A phenylalanine on a helix, with a leucine close by, marks this site on a bacterial NTP pyrophosphohydrolase MazG-like domain-containing protein. A proline-containing loop lies to one side, while small residues, glutamates and lysines continue along the helix. The structures and binding outcomes that follow are all predictions, with no measured affinities behind them.

Target sequence: MEDQYDITSLLVSLESVAAIQSSFDSYQRECFPDRPPEFFALELAGEAGEVANNEKKMWKGRPVSEDALADEAADVFIALVNYANARGIDLKQAVQTKLSHIENIRRERKQRGEDY

Starting binder, an 86-residue minibinder: MSLKEQVRDLADEVIERMKERIAELDPDDFEARMIQGMLNAVEAFRRAHDSYPFPDGDKEHALGILRGLKAYVDGDDDADFHFHYH

This is the structural model for those sequences.
Amino acid sequence: MEDQYDITSLLVSLESVAAIQSSFDSYQRECFPDRPPEFFALELAGEAGEVANNEKKMWKGRPVSEDALADEAADVFIALVNYANARGIDLKQAVQTKLSHIENIRRERKQRGEDY
Amino acid sequence: MSLKEQVRDLADEVIERMKERIAELDPDDFEARMIQGMLNAVEAFRRAHDSYPFPDGDKEHALGILRGLKAYVDGDDDADFHFHYH
Repeated sequence: MEDQYDITSLLVSLESVAAIQSSFDSYQRECFPDRPPEFFALELAGEAGEVANNEKKMWKGRPVSEDALADEAADVFIALVNYANARGIDLKQAVQTKLSHIENIRRERKQRGEDY
Repeated sequence: MSLKEQVRDLADEVIERMKERIAELDPDDFEARMIQGMLNAVEAFRRAHDSYPFPDGDKEHALGILRGLKAYVDGDDDADFHFHYH
């Protein structure tokens, strides 16, 4: 047996995502104006751009604080969850399905002696 | 100029700059693919902006995001046009 990794605990950990989505959805509905999914897609693009820009700064040898990195990562997560809620996407199911597929490909490649 | 007009004009400017930047890059370059994704998002927002009545606070937030995207595409690594709306 060359491959001993078991993805089950990762897949099970995603069960909490539904409650996280629901809580963010309630927060948006109760505290902020109604926003179409295009608004959250714009936010997601901007915050992902900030993440990429911080990495570019570090490539150039410029310092970026841990707080700045965490702030942009948090912004990406928030925008993504709000986008998913605006589109009615079940993130738990979508991520579990995707990870199961990725893991199947990884195991097949490993059996053939290939890297992923 | 109204906030609506400011958002429209800046979104249009960002769209044009992103197209210009993509044209400068190898289409298989990771940066070109990433900017194409950003361009798609700005174009979708631009269309929604024509028909959706965003309140002024959300227009100001959108301006902050658009300024940050413009700074990124223009290569201004030190500019912080990101509106910190949290």

The binder meets the site with its second and third helices and their adjoining loops. Every edit is in the binder, and each variant is compared with its parent, the best design so far.

## Variant 1

With phenylalanine in place of Gly68 and serine in place of Asp80, predicted affinity rises. Gly68, on the third helix, only grazes target Glu50, whereas the new ring rests against both Gly49 and Glu50. Lacking a side chain, target Gly49 probably leaves room for it. Ser80, in a loop, adds just a faint touch on target Glu50. Both edits are kept.

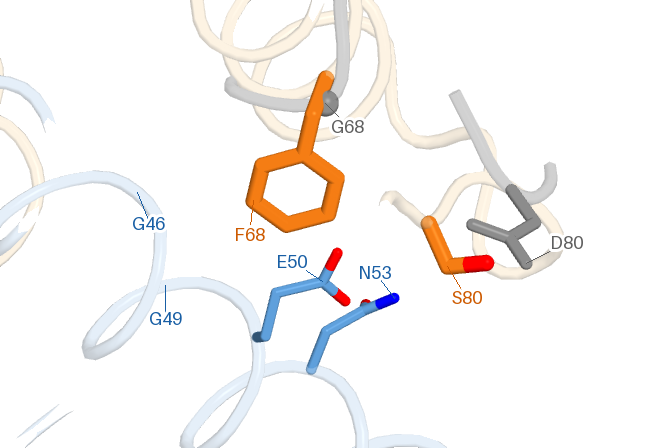
Phe68 and Ser80 near target Gly49 and Glu50, with old side chains gray, new ones orange and target residues blue. Dashes in these pictures mark polar contacts in a single prediction; the description keeps to bonds found in a majority of the models.

## Variant 2

Glutamate in place of Ala41, asparagine in place of Phe45 and glutamate in place of Phe83 are together predicted to be harmful. The variant cannot be placed reliably on the target. In the parent, Phe45 covers target Phe39 and Leu42, and Phe83 lies against target Glu43 and Asp75. The edits may therefore both strip nonpolar cover and bring like charges together.

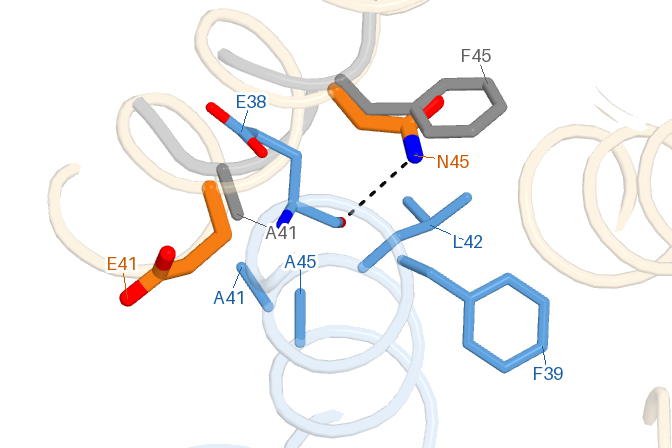
Asn45 and Glu41 near target Phe39, Ala41 and Leu42.

## Variant 3

Serine in place of Ala48, alanine in place of Ile65 and asparagine in place of Asp77 give an expected weaker binder. Its position is uncertain, but the parent suggests costs. Ile65 reaches target Leu42 and Glu43, which alanine may be too short to do, and neutral asparagine cannot reproduce Asp77's salt bridges to target Lys56 and Lys60.

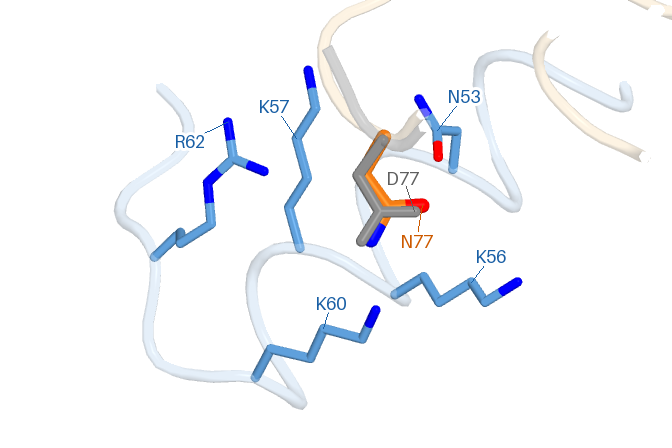
Asn77 near target Asn53, Lys56 and Lys60.

## Variant 4

Phenylalanine in place of Met38, lysine in place of both Phe45 and Leu69, and aspartate in place of Tyr85 are predicted to be severely deleterious. No dependable complex emerges. Both lysines replace nonpolar residues facing target Leu42, where burying charge is probably costly, and Tyr85's ring is no longer available to target Phe32.

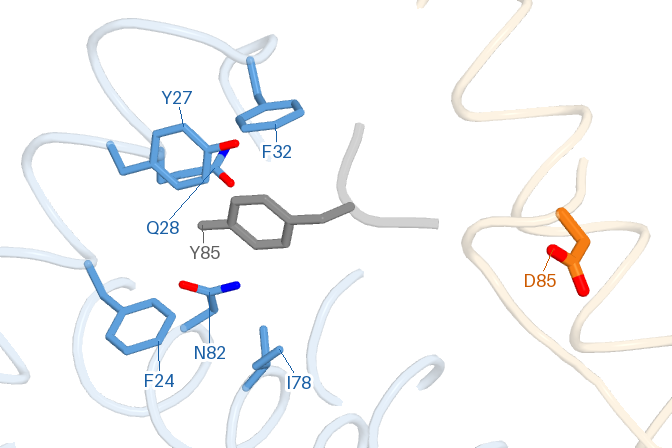
Asp85 near target Tyr27 and Phe32, with the variant overlaid on the parent's pose.

## Variant 5

Predicted affinity falls with alanine in place of Met38 and leucine in place of Tyr52. In the parent, Met38 only brushes the target, while the loop residue Tyr52 sits against target Pro36 and hydrogen-bonds to the backbone of Asp34. Leucine may match proline less well than a flat ring does, though the variant's docking is too uncertain to tell.

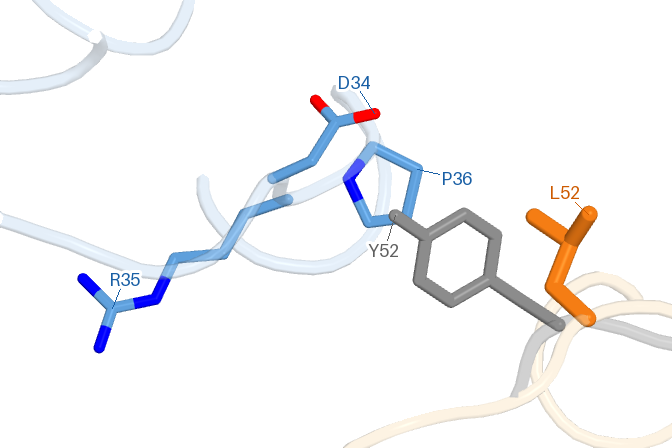
Leu52 near target Asp34, Arg35 and Pro36.

## Variant 6

A variant with glycine in place of Ala48 and glutamate in place of Ile65 is predicted to bind more weakly. It finds no convincing orientation. Glycine removes the methyl group that meets target Glu38 and may loosen the second helix. Glu65 would put negative charge against target Leu42 and Glu43, one nonpolar and the other already acidic.

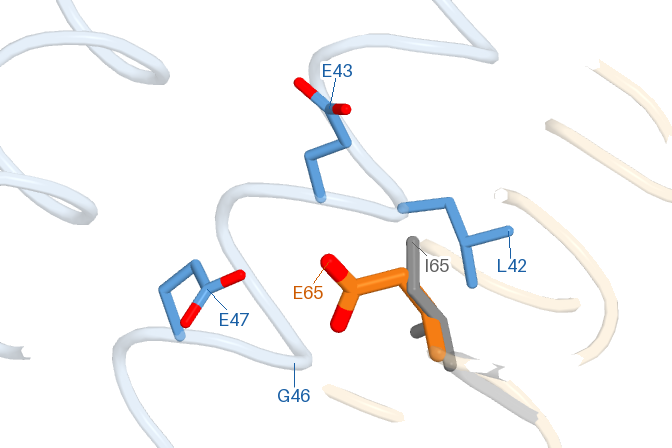
Glu65 near target Leu42, Glu43 and Glu47.

## Variant 7

Arginine in place of Asp77, with leucine in place of Tyr85, is predicted to be harmful. Leu85 retains the contact with target Phe32. Arg77 lies against target Asn53 and Lys56, but the salt bridges to Lys56 and Lys60 are gone and positive charge now sits near Lys56. The charge reversal is the likelier cause, and the parent is still variant 1.

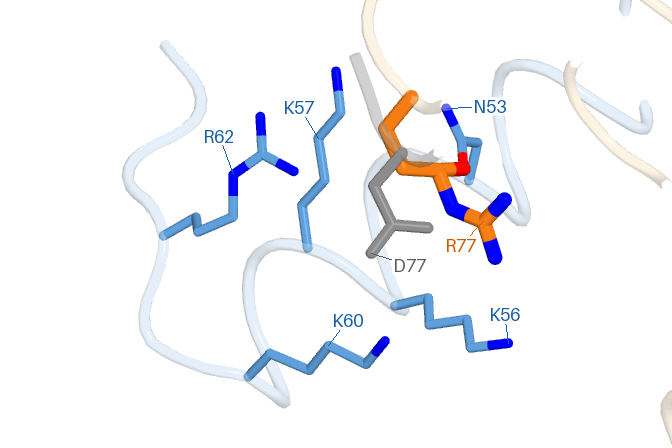
Arg77 near target Asn53, Lys56 and Lys60.

## Variant 8

Aspartate in place of Glu31, phenylalanine in place of Tyr52 and leucine in place of Phe83 are jointly predicted to be beneficial. Glu31 has no lasting partner, but the shorter Asp31 forms a salt bridge with target Lys56. Phe52 gives up the hydrogen bond yet rests on target Asp34 and Pro36, suggesting that the hydroxyl is dispensable. Leu83 keeps its predecessor's contacts, and binder Phe30 and Met34 gain nonpolar ones. This becomes the parent.

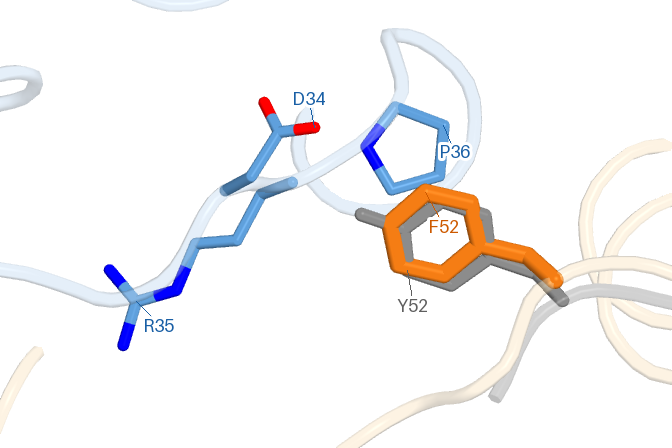
Phe52 near target Asp34, Arg35 and Pro36.

## Variant 9

With glutamate in place of Asp58 and tyrosine in place of Asp76, the design is expected to be a much weaker binder. Its placement is unresolved. Asp58, on the third helix, pairs with target Arg35 while lying against Phe39, and an extra methylene may spoil that fit despite preserving the charge. The bulky Tyr76, replacing a residue that skims target Asn53, could equally be responsible.

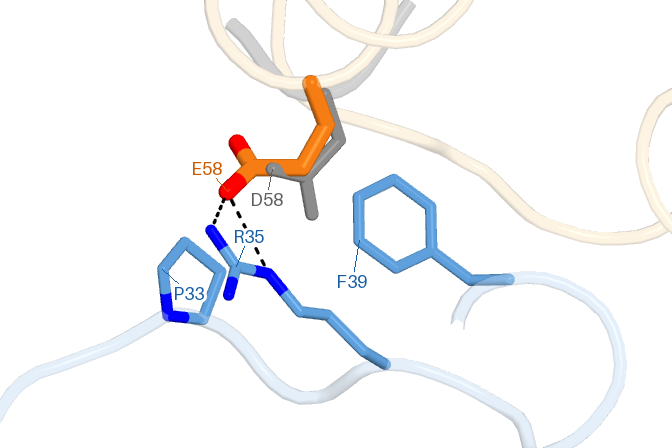
Glu58 near target Pro33, Arg35 and Phe39.

## Variant 10

Arginine in place of Gln36 and glutamine in place of Tyr85 are predicted to be helpful. Neither position holds a persistent contact in this parent or in the variant. Binder Leu83 newly reaches target Glu47, but the contacts do not really explain the gain. Both edits carry forward.

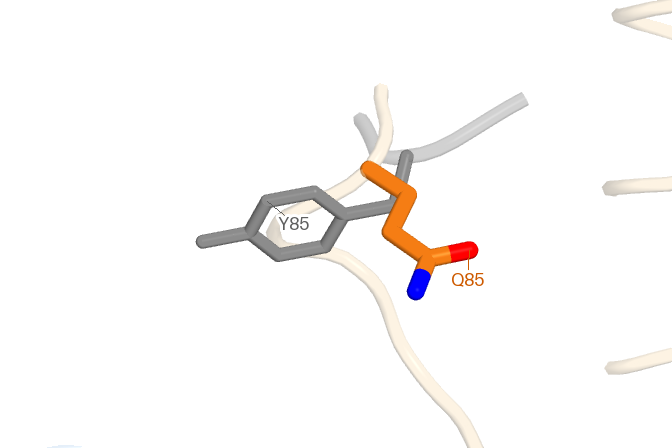
Gln85, with no target residue near enough to draw.

## Variant 11

Predicted affinity falls sharply with glutamine in place of Met38, valine in place of Tyr72 and aspartate in place of Gly75. No trustworthy arrangement is found. Of the three original residues, only Tyr72 makes substantial contact, spreading from the third helix over target Gly49, Ala52 and Asn53. Valine is probably too small to cover that stretch.

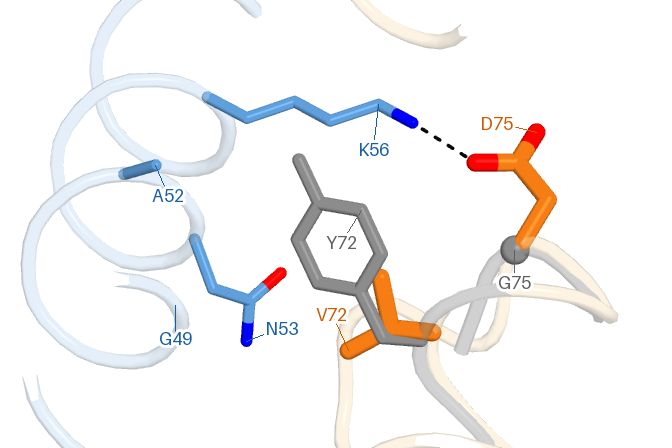
Val72 and Asp75 near target Gly49, Ala52 and Asn53.

## Variant 12

Isoleucine in place of Met38, valine in place of Ile65 and arginine in place of Tyr72 are predicted to be very harmful. The binding mode is again uncertain. Val65 shortens the side chain facing target Leu42, while Arg72 exchanges a flat ring for a flexible, positively charged chain near target Lys56. Either could contribute.

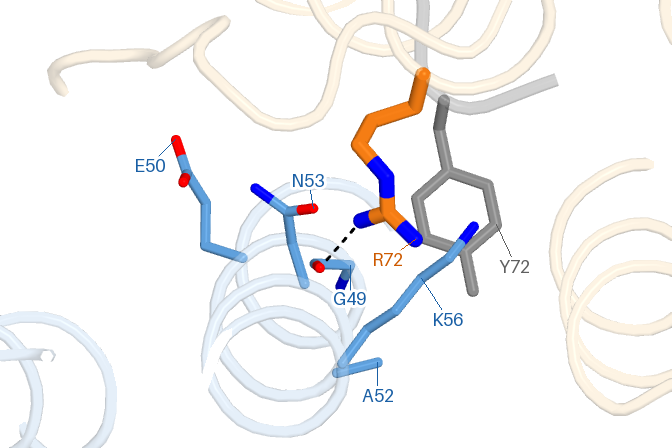
Arg72 near target Ala52, Asn53 and Lys56.

## Variant 13

A design with glutamine in place of Met34 and valine in place of Tyr72 is predicted to bind far more weakly. Met34, on the second helix, lies against target Ala48 and Ala52, but polar Gln34 only grazes the surface. Val72 retains a mere touch on target Asn53, and binder Phe30 also leaves target Ala52. Uncovering this patch of small residues plausibly explains the loss.

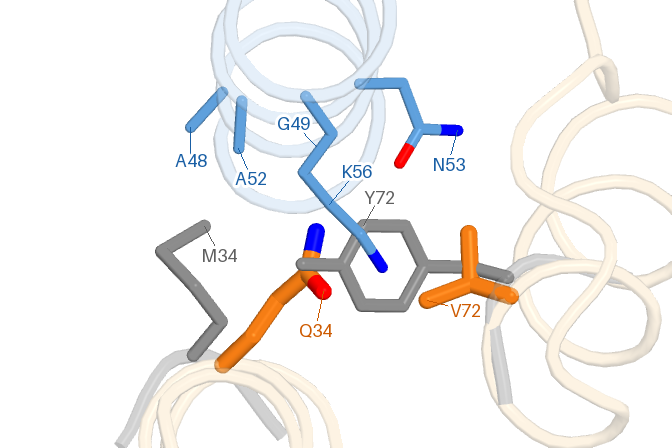
Gln34 and Val72 near target Ala48, Ala52 and Asn53.

## Variant 14

Arginine in place of Glu16, alanine in place of Asn40, threonine in place of Pro55 and valine in place of Ala62 yield an expected stronger binder. Positions 16 and 40 make no regular contact, and Thr55 meets target Pro33 as proline does. Ala62 hardly reaches target Leu42, whereas Val62 fits against both Leu42 and Phe39, though binder Phe45 lets go of Phe39. Better nonpolar filling is a plausible reason, but it is not isolated. All four edits enter the parent.

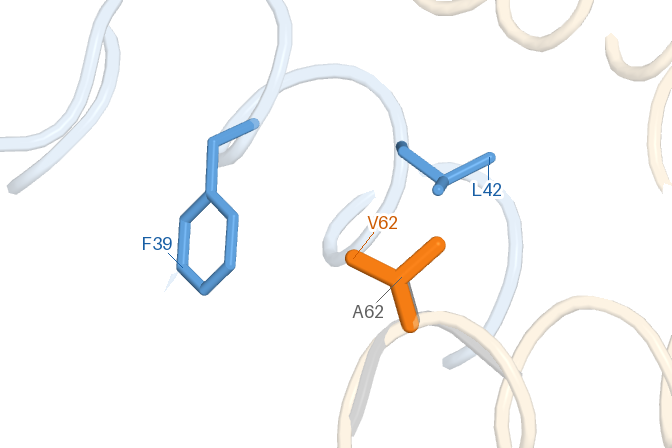
Val62 near target Phe39 and Leu42.

## Variant 15

Glutamine in place of Met38, histidine in place of Phe52, valine in place of Tyr72 and proline in place of Asp77 are predicted to be strongly deleterious. Gln38 remains marginal, and His52 restores a hydrogen bond to the backbone of target Asp34. However, Val72 loses hold of the target, Pro77 forfeits the lysine salt bridges, and binder Met34 leaves both target alanines. These losses probably outweigh the added bond.

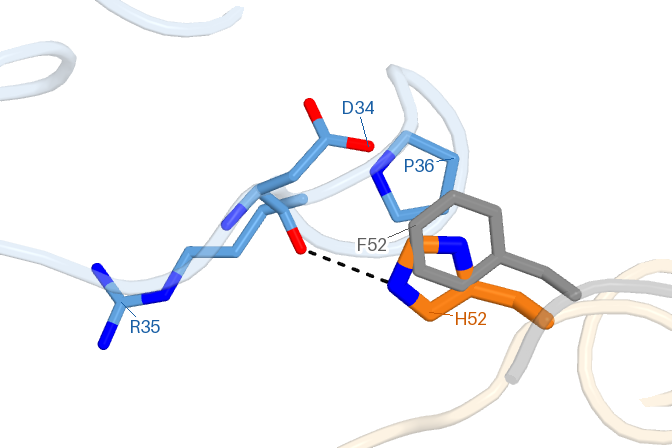
His52 near target Asp34, Arg35 and Pro36.

## Variant 16

With threonine in place of Asp31 and glycine in place of Asp77, predicted affinity falls steeply. The parent's aspartates both pair with target Lys56, and Asp77 also pairs with Lys60. Neither replacement can do so, and binder Phe30 and Met34 lose contacts too. The acids appear to anchor this end of the interface.

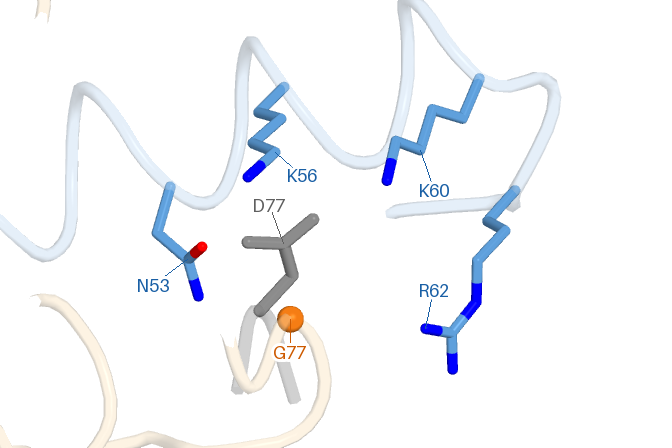
Gly77 near target Lys56, Lys60 and Arg62.

## Variant 17

Methionine in place of Phe52, with asparagine in place of Gln85, is predicted to be harmful. Phe52 spans target Asp34, Arg35 and Pro36, but Met52 meets only Pro36. Asn85 merely brushes target Phe32 and Arg35. As with leucine earlier, a side chain without a ring seems less suited to this loop.

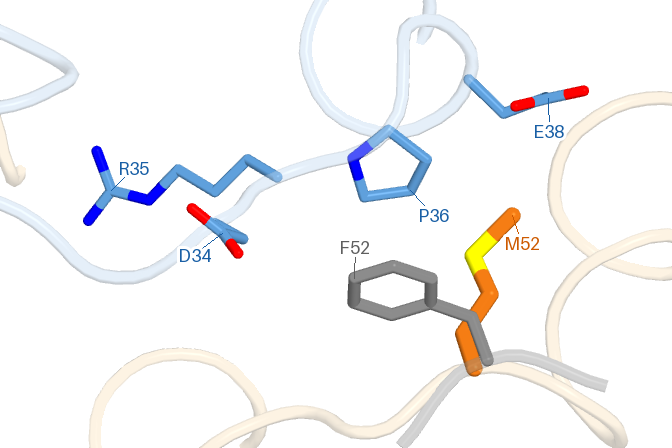
Met52 near target Asp34, Arg35 and Pro36.

## What the target wants

The best design is variant 14, which accumulates the edits of variants 1, 8 and 10. Its interface is modelled with confidence, and it is predicted to bind far more tightly than the starting design.

Final sequence: MSLKEQVRDLADEVIRRMKERIAELDPDDFDARMIRGMLAAVEAFRRAHDSFPFTDGDKEHVLGILRFLKAYVDGDDDASFHLHQH

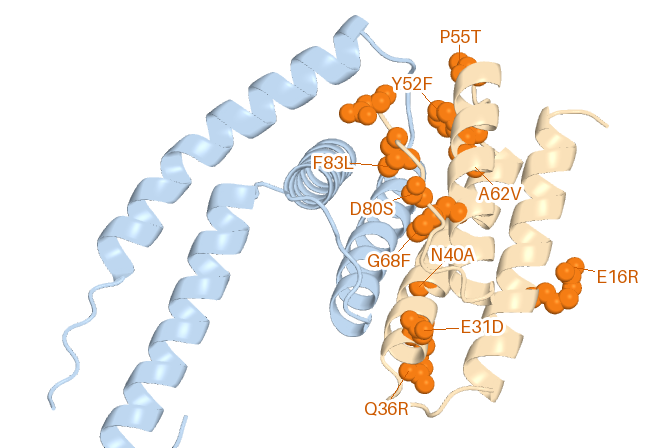
The final complex, with the target pale blue, the binder pale orange and side chains that differ from the start as orange spheres.

Because the edits always come in groups, individual preferences are inferences. The predictions favor nonpolar side chains around target Phe39 and Leu42, supplied by binder Phe45, Phe54, Val62 and Ile65. They favor broad cover over target Ala48, Gly49 and Ala52 from binder Phe30, Met34, Phe68 and Tyr72, and an aromatic ring at binder position 52 against target Pro36. At the edges they favor aspartates, with binder positions 31 and 77 facing target Lys56, position 77 also reaching Lys60, and position 58 facing Arg35.

The predictions disfavor polar or charged residues at binder positions 34, 45 and 65, smaller side chains at 65 and 72, and loss of the negative charge at 77. Every variant replacing binder Met38 or Ala48 also fares worse, so these positions are best left alone, although companion edits may be the cause.